# Shaping a nanobody against a halobacterial response regulator

A leucine near the start of a helix is the landmark of this site on a response regulator from Halobacteria. Around it lie a largely hydrophobic helical face and several loops. The binder is a 123-residue nanobody. All structures and binding effects here are inferred by computation, not observed.

Target sequence: MADVLIVEDLGLQRAVLRGFLSTTHTVVGEATTEREAVRLARHHAPDVVVMDLNLERGNGVEATAVIKTLDPSIAVVVSTVTVTEAVREQAMEAGADAYLSKPYGKADLLEAIESTLG

Starting nanobody: QLQLVETGGGLVKPGGSLRLSCVVSGFTISNSFLAWVRQAPGKELEWVSSIDVGDGTIYYEDSVKGRFTISTDNAKNTLYLQMSSLKPEDTAVYYCARYGVDGNNLDEYKEHWGQGTQVTVSS

This is the structural model for those sequences.
Amino acid sequence: MADVLIVEDLGLQRAVLRGFLSTTHTVVGEATTEREAVRLARHHAPDVVVMDLNLERGNGVEATAVIKTLDPSIAVVVSTVTVTEAVREQAMEAGADAYLSKPYGKADLLEAIESTLG
Amino acid sequence: QLQLVETGGGLVKPGGSLRLSCVVSGFTISNSFLAWVRQAPGKELEWVSSIDVGDGTIYYEDSVKGRFTISTDNAKNTLYLQMSSLKPEDTAVYYCARYGVDGNNLDEYKEHWGQGTQVTVSS
């Protein structure tokens, strides 16, 4: 059981993520922008952030870096359709703790989160 | 042209059953993640069930588990939701939707879902 912050600007995808996570974890907040992601991470101090790198308003890699600077104990699971090594390396350099390529199922998401809670 | 069309909704008494259908055109469902989501008046969009059509893995939201069954007919490019033991709290507009992408990065930034079909469970 972990406190999870969802960062995803597409309403359908955010609803699916909320549904997947709520069976095992507590969703403490949902953000649609980089600024909101940082604000809610500071406010809720979640155990894990599920971070979509492609945000209409902002940059998920930059949000990851800011969150990891504020509190390195917050795990960040990044999520994206972009599967290049360059994007993966940028996310890891920003401090991401796990990387998920879309599309993924519930089991993949929960396994990634669990891998960060060790 | 990508299109998802939901049918099968209606008015039903508690304990009743309905079967929703979602006919898909514009992409082949056989390698897709598909979902049923619903929205009751004044409520947030709620995930109901999803299927990874490629490997057959199925997930249900806890309150519908045992009562709803998601399935596909790949030959007809159609997604189904068989609903039984319906309750008033199942009243909502039901949408079928594609979760994730089918191999094109631009498609992730477009929500692909239909106009919905109304399910009303009432005495």

Numbering runs sequentially along each chain. Residues belong to the binder unless marked as the target's.

At the start, V37 and A97 cover that leucine, target L12. W47 lies against target V16, G19 and F20, E44 forms a salt bridge with target R18, and F33 rests on the target's P103–G105 loop. Each variant is made from and compared with the best so far, the working design.

## 1. R98G

R98, in CDR3, only grazes target L12. Here's the takeaway for R98G: predicted binding deteriorates. The variant finds no reliable pose, so arginine stays. It may support the shape of CDR3, which flexible glycine would loosen.

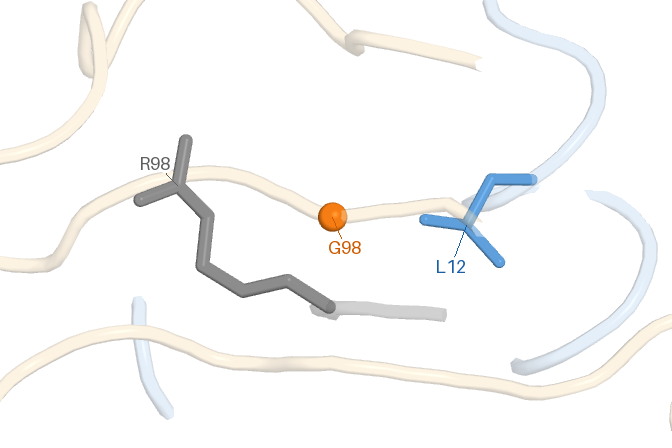
R98G beside target L12, with the old side chain gray, the new residue orange and the target blue. The close-ups each come from a single predicted structure, whose polar contacts are dashed; the text goes by what most predictions agree on, which may be fewer bonds.

## 2. T28S

T28, in CDR1, has no lasting contact with the target. Built from the working design, T28S is predicted to be the stronger binder and is carried forward. Serine makes no steady contact either, but L45 now meets target G11, S50 target F20, and Y95 target L12. Any benefit of losing the methyl group is probably indirect.

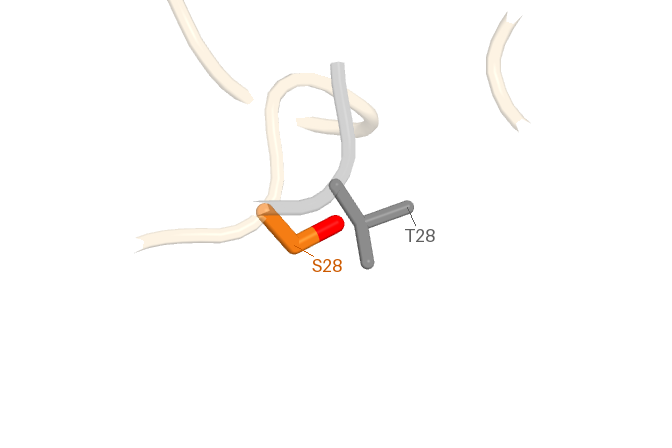
T28S, with no target residue near enough to draw.

## 3. F33L, Y99F, D102W and E111P

F33 in CDR1 rests on target G105. In CDR3, Y99 contacts target V16, L17 and Y104, hydrogen-bonding to the last; D102 brushes target V81; and E111 has no steady partner. The predicted effect on binding is strongly negative, and the set is dropped. No dependable pose emerges. Losing the tyrosine hydroxyl or constraining the backbone with proline could matter, but no single mutation can be blamed.

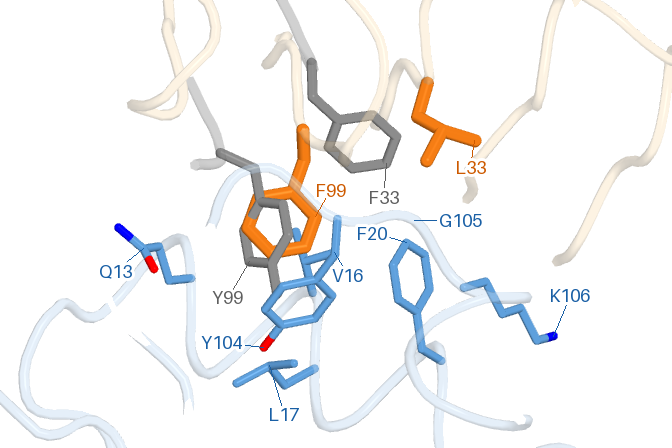
Y99F and F33L, with target residues including V16, L17, Y104 and G105.

## 4. Y59W

Y59, in CDR2, lies against target K106. Judged against the target, Y59W shows a loss in predicted affinity, so tyrosine stays. Tryptophan reaches target F20 and G105, the pose shifts, and D62 forms a salt bridge with target K106. However, F33 leaves target G105, and L45 leaves target G11 and L12. In this setting, accommodating the larger ring seems to cost more than it returns.

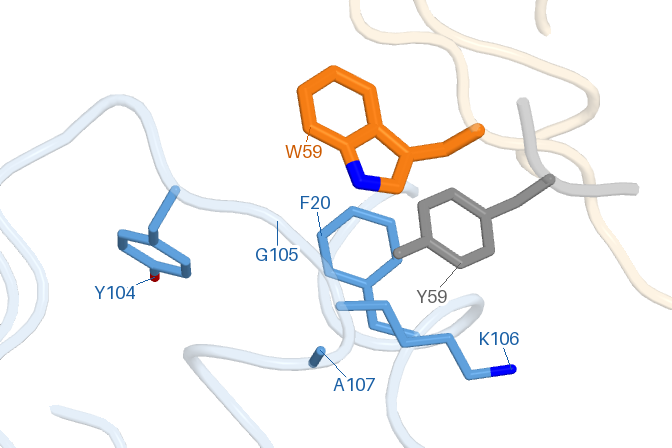
Y59W among target F20, Y104, G105, K106 and A107.

## 5. E111I

E111 has no stable target contact in the working design, although it hydrogen-bonds to the backbone of target G11 in the starting model. With E111I in place, the binder is predicted to fall far short of the working design. It has no convincing pose and is set aside. Isoleucine's side chain cannot accept hydrogen bonds, which may matter here.

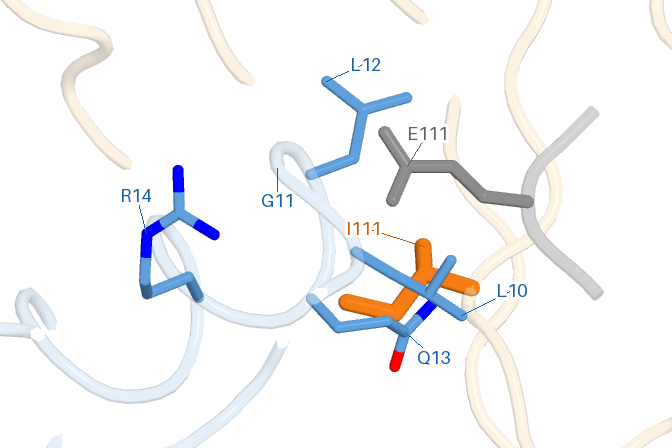
E111I laid onto the earlier design's pose, beside target L10 through R14.

## 6. E111L

The same glutamate, still without a steady partner, becomes leucine. According to the structural model, E111L sharply decreases binding. Again no reliable pose appears, and E111 stays. Leucine lacks isoleucine's branch next to the backbone, so the likelier shared problem is the missing carboxylate.

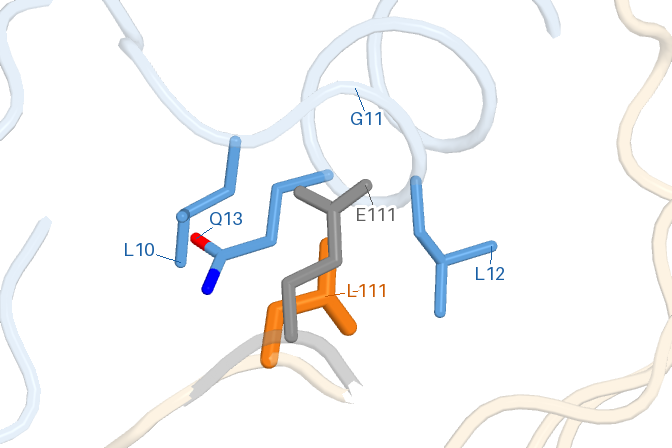
E111L beside target L10, G11, L12 and Q13.

## 7. G100N

G100, in CDR3, skims target Q13, K102 and P103. The takeaway for G100N: predicted binding deteriorates badly, and glycine is retained. Asparagine brushes only target K102. Y109 gains target N54, but the contacts that arrived with T28S disappear. The loop may need glycine's small size or backbone freedom.

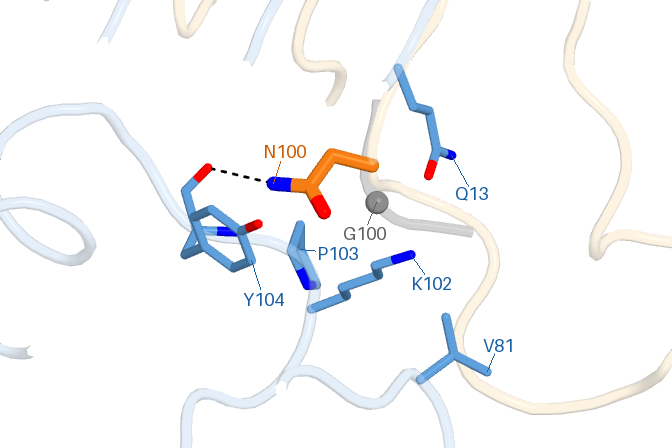
G100N with target Q13, V81, K102, P103 and Y104.

## 8. F33W, Y59W, V101Y and L106G

F33 contacts target G105, and Y59 target K106. In CDR3, V101 grazes target V81, while L106 has no regular partner. This variant is predicted to be the stronger binder and becomes the working design.

In a shifted pose, W33 covers target P103 and Y104, and W59 meets target F20 and G105. Y101 and G106 make no steady contact. W47 gains target A15, D62 target T23, and Y99 target L12, which V37 and L45 release. Y59W is unfavorable alone, so its companions apparently offset or alter its effect, though this variant cannot apportion credit.

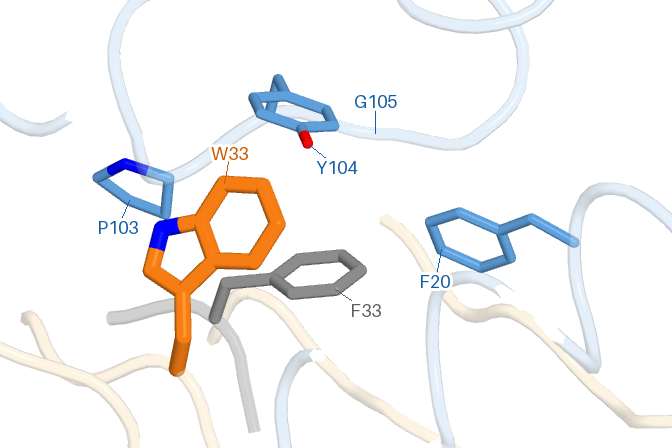
F33W beside target F20, P103, Y104 and G105.

## 9. W33I

W33 lies over target P103 and Y104. The computed effect of W33I on binding is strongly negative, so tryptophan remains. Isoleucine merely brushes target Y104 and G105, and the binder shifts, losing the W47 contact with target A15 and the D62 contact with target T23. A broad aromatic face probably suits proline and its neighboring backbone better than a short, branched chain does.

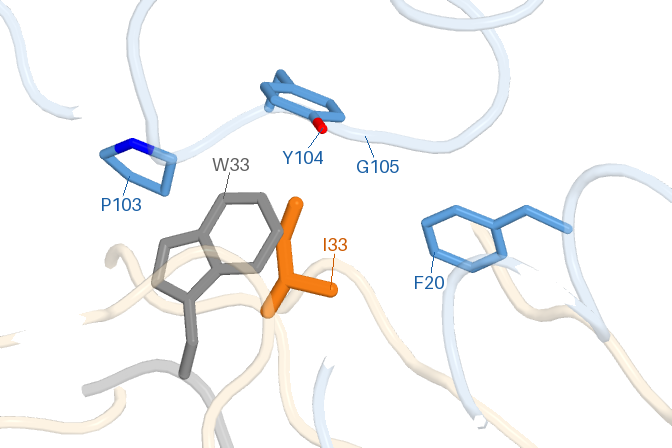
W33I with target F20, P103, Y104 and G105.

## 10. W59Y

W59 spans target F20 and G105, and this mutation restores the original tyrosine. Assessed against the target, W59Y gives a loss in predicted affinity and is not kept. Tyrosine contacts target G105 and K106 but not target F20, and the pose moves. Compare variant 4: the preference at position 59 has reversed, so it appears to depend on the accompanying mutations.

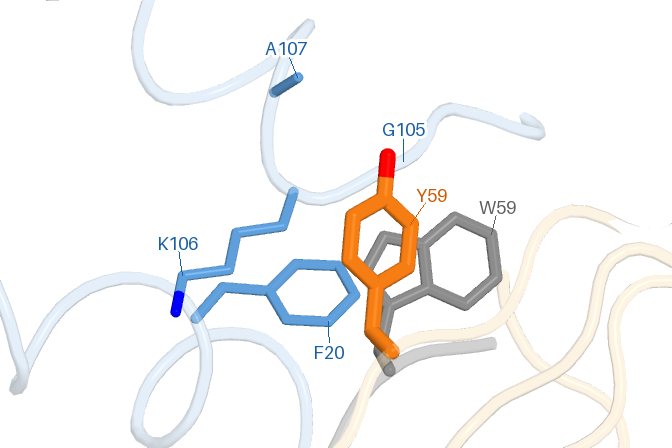
W59Y beside target F20, G105, K106 and A107.

## 11. Y101P

Y101 has no persistent target contact. With Y101P in place, the binder underperforms the working design in the model, and tyrosine stays. Proline has no steady partner either. Y99 trades target L12 for target Q13, W33 loses target Y104, and Y109 loses target L10. Proline's restricted backbone may reshape CDR3 and disturb its neighbors.

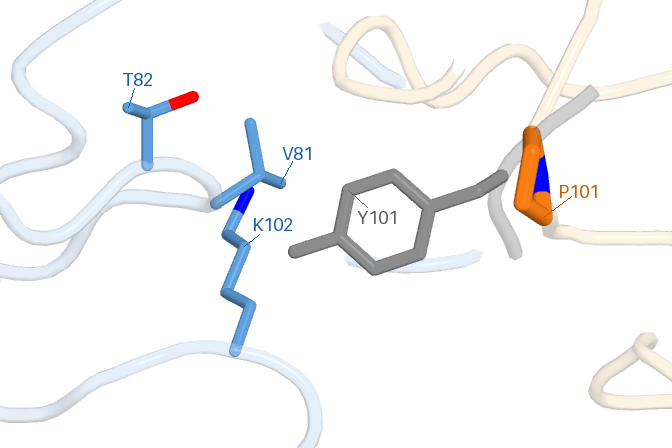
Y101P near target V81, T82 and K102.

## 12. W33L, S50T, Y99P and E111K

W33 contacts target P103 and Y104, S50 in CDR2 grazes target V16, and Y99 sits on target L12 and V16. E111 now lies against target L10 and L12 and hydrogen-bonds to the backbone of target G11, L12 and Q13.

According to the model, these mutations greatly decrease binding. No trustworthy pose remains, and none is kept. Backbone NH groups at the start of a helix generally favor a carboxylate over lysine, but losing two aromatic rings could matter as much.

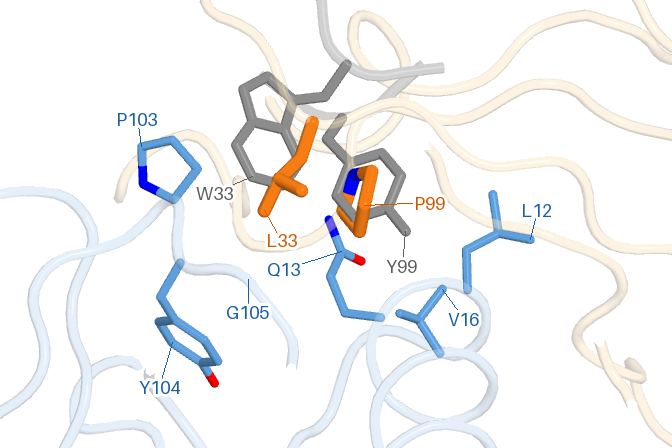
W33L and Y99P, with target residues including L12, V16, P103 and Y104.

## 13. W33F, D55K, W59Y and Y101G

W33 covers target P103 and Y104, and W59 target F20 and G105. Neither Y101 nor D55, in CDR2, has a steady partner. Here the takeaway is that predicted binding deteriorates severely, so the working design stands. As the pose shifts, F33 keeps only target P103, Y59 keeps only target G105, and G101 skims target V81. Reduced aromatic coverage is a plausible cause, though the individual effects are unresolved.

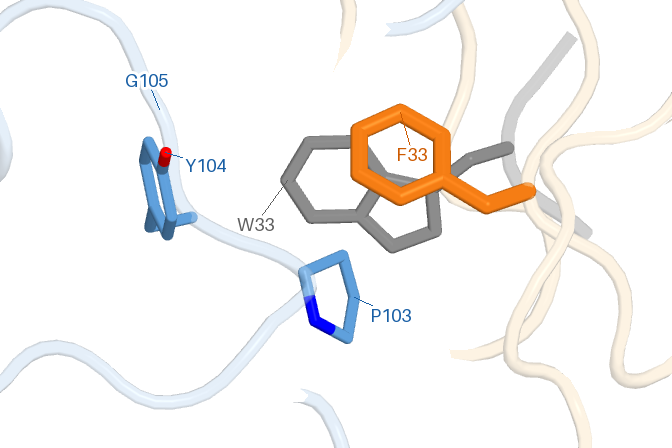
W33F beside target P103, Y104 and G105.

## 14. S50G

S50 makes only glancing contact with target V16. Built from the working design, S50G is predicted to be much the weaker binder, and serine stays. Glycine has no steady contact, and the pose shifts: D62 loses target T23, Y99 target L12, and Y109 target K102. Serine may brace the strand and its neighbors, contributing more than its direct contact suggests.

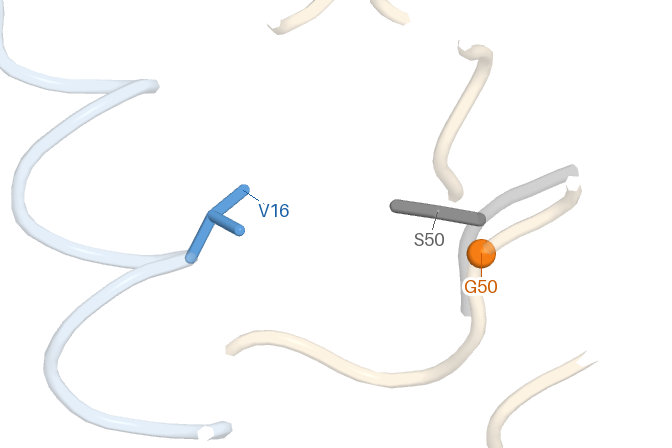
S50G near target V16.

## 15. D55K

D55 has no lasting target contact. The predicted effect of D55K alone is positive, and it joins the working design. Lysine also lacks a steady partner, so the contacts do not explain the gain. Its presence in variant 13 shows how an unfavorable combination can hide a useful mutation.

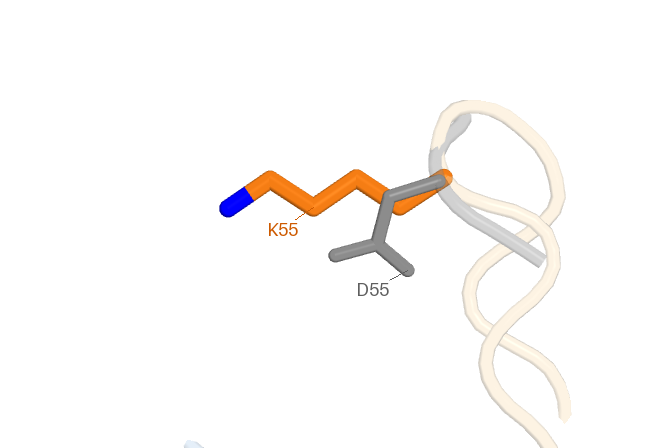
D55K, with no target residue within drawing range.

## 16. W33F, I58A, Y101L and N104Y

W33 now covers target P103 through G105, and Y101 contacts target V81, K102 and P103. I58 in CDR2 and N104 in CDR3 have no regular partners. Judged against the target, the variant shows a large loss in predicted affinity and is dropped. F33 retains target P103 and Y104, and L101 only target V81. A35 also loses target L12, W47 target A15, and W59 target F20. Smaller side chains at 33 and 101 may loosen the fit, but the other mutations could contribute.

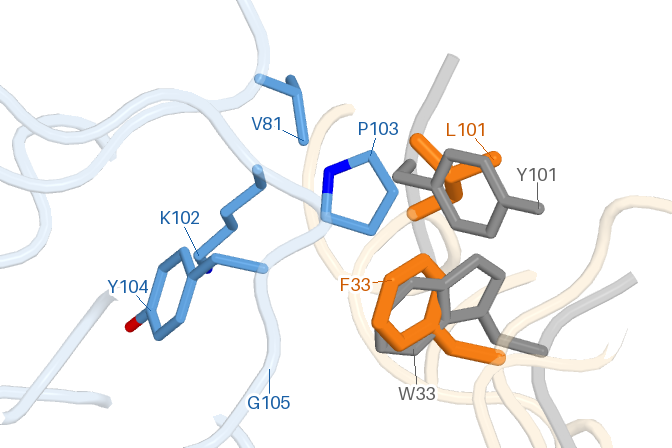
W33F and Y101L with target V81 and K102 through G105.

## What this target wants

The best design is variant 15, carrying T28S, F33W, D55K, Y59W, V101Y and L106G. It is predicted to bind far better than the start, with a confidently modelled interface.

Final sequence: QLQLVETGGGLVKPGGSLRLSCVVSGFSISNSWLAWVRQAPGKELEWVSSIDVGKGTIWYEDSVKGRFTISTDNAKNTLYLQMSSLKPEDTAVYYCARYGYDGNNGDEYKEHWGQGTQVTVSS

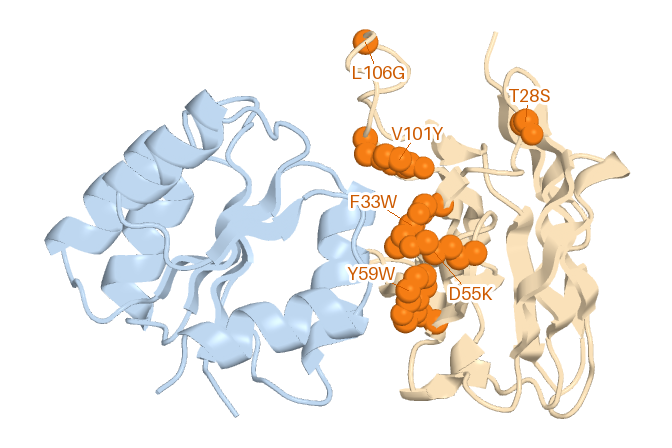
The final complex, with the target pale blue, the binder pale orange and side chains that differ from the start as orange spheres.

The predictions favor broad aromatic coverage of the target's loops: tryptophan at 33 over target P103–G105, tyrosine at 101 against target V81, K102 and P103, and Y109 beside target V81. Tryptophan at 59 bridges target F20 and G105, but is favored only alongside the other mutations of variant 8.

Along the helix, the favored model surrounds target L12 with A35, A97, Y99 and W113, and lays W47 across target A15, V16, G19 and F20. Glutamates supply polar anchors, with E111 bonding to the backbone of target G11–Q13 and E44 pairing with target R18.

Where direct contact is sparse, the predictions favor serine at 28 and 50, lysine at 55, arginine at 98 and glycine at 100. They disfavor isoleucine at 33, aliphatic replacements for E111, glycine at 50 or 98, asparagine at 100 and proline at 101.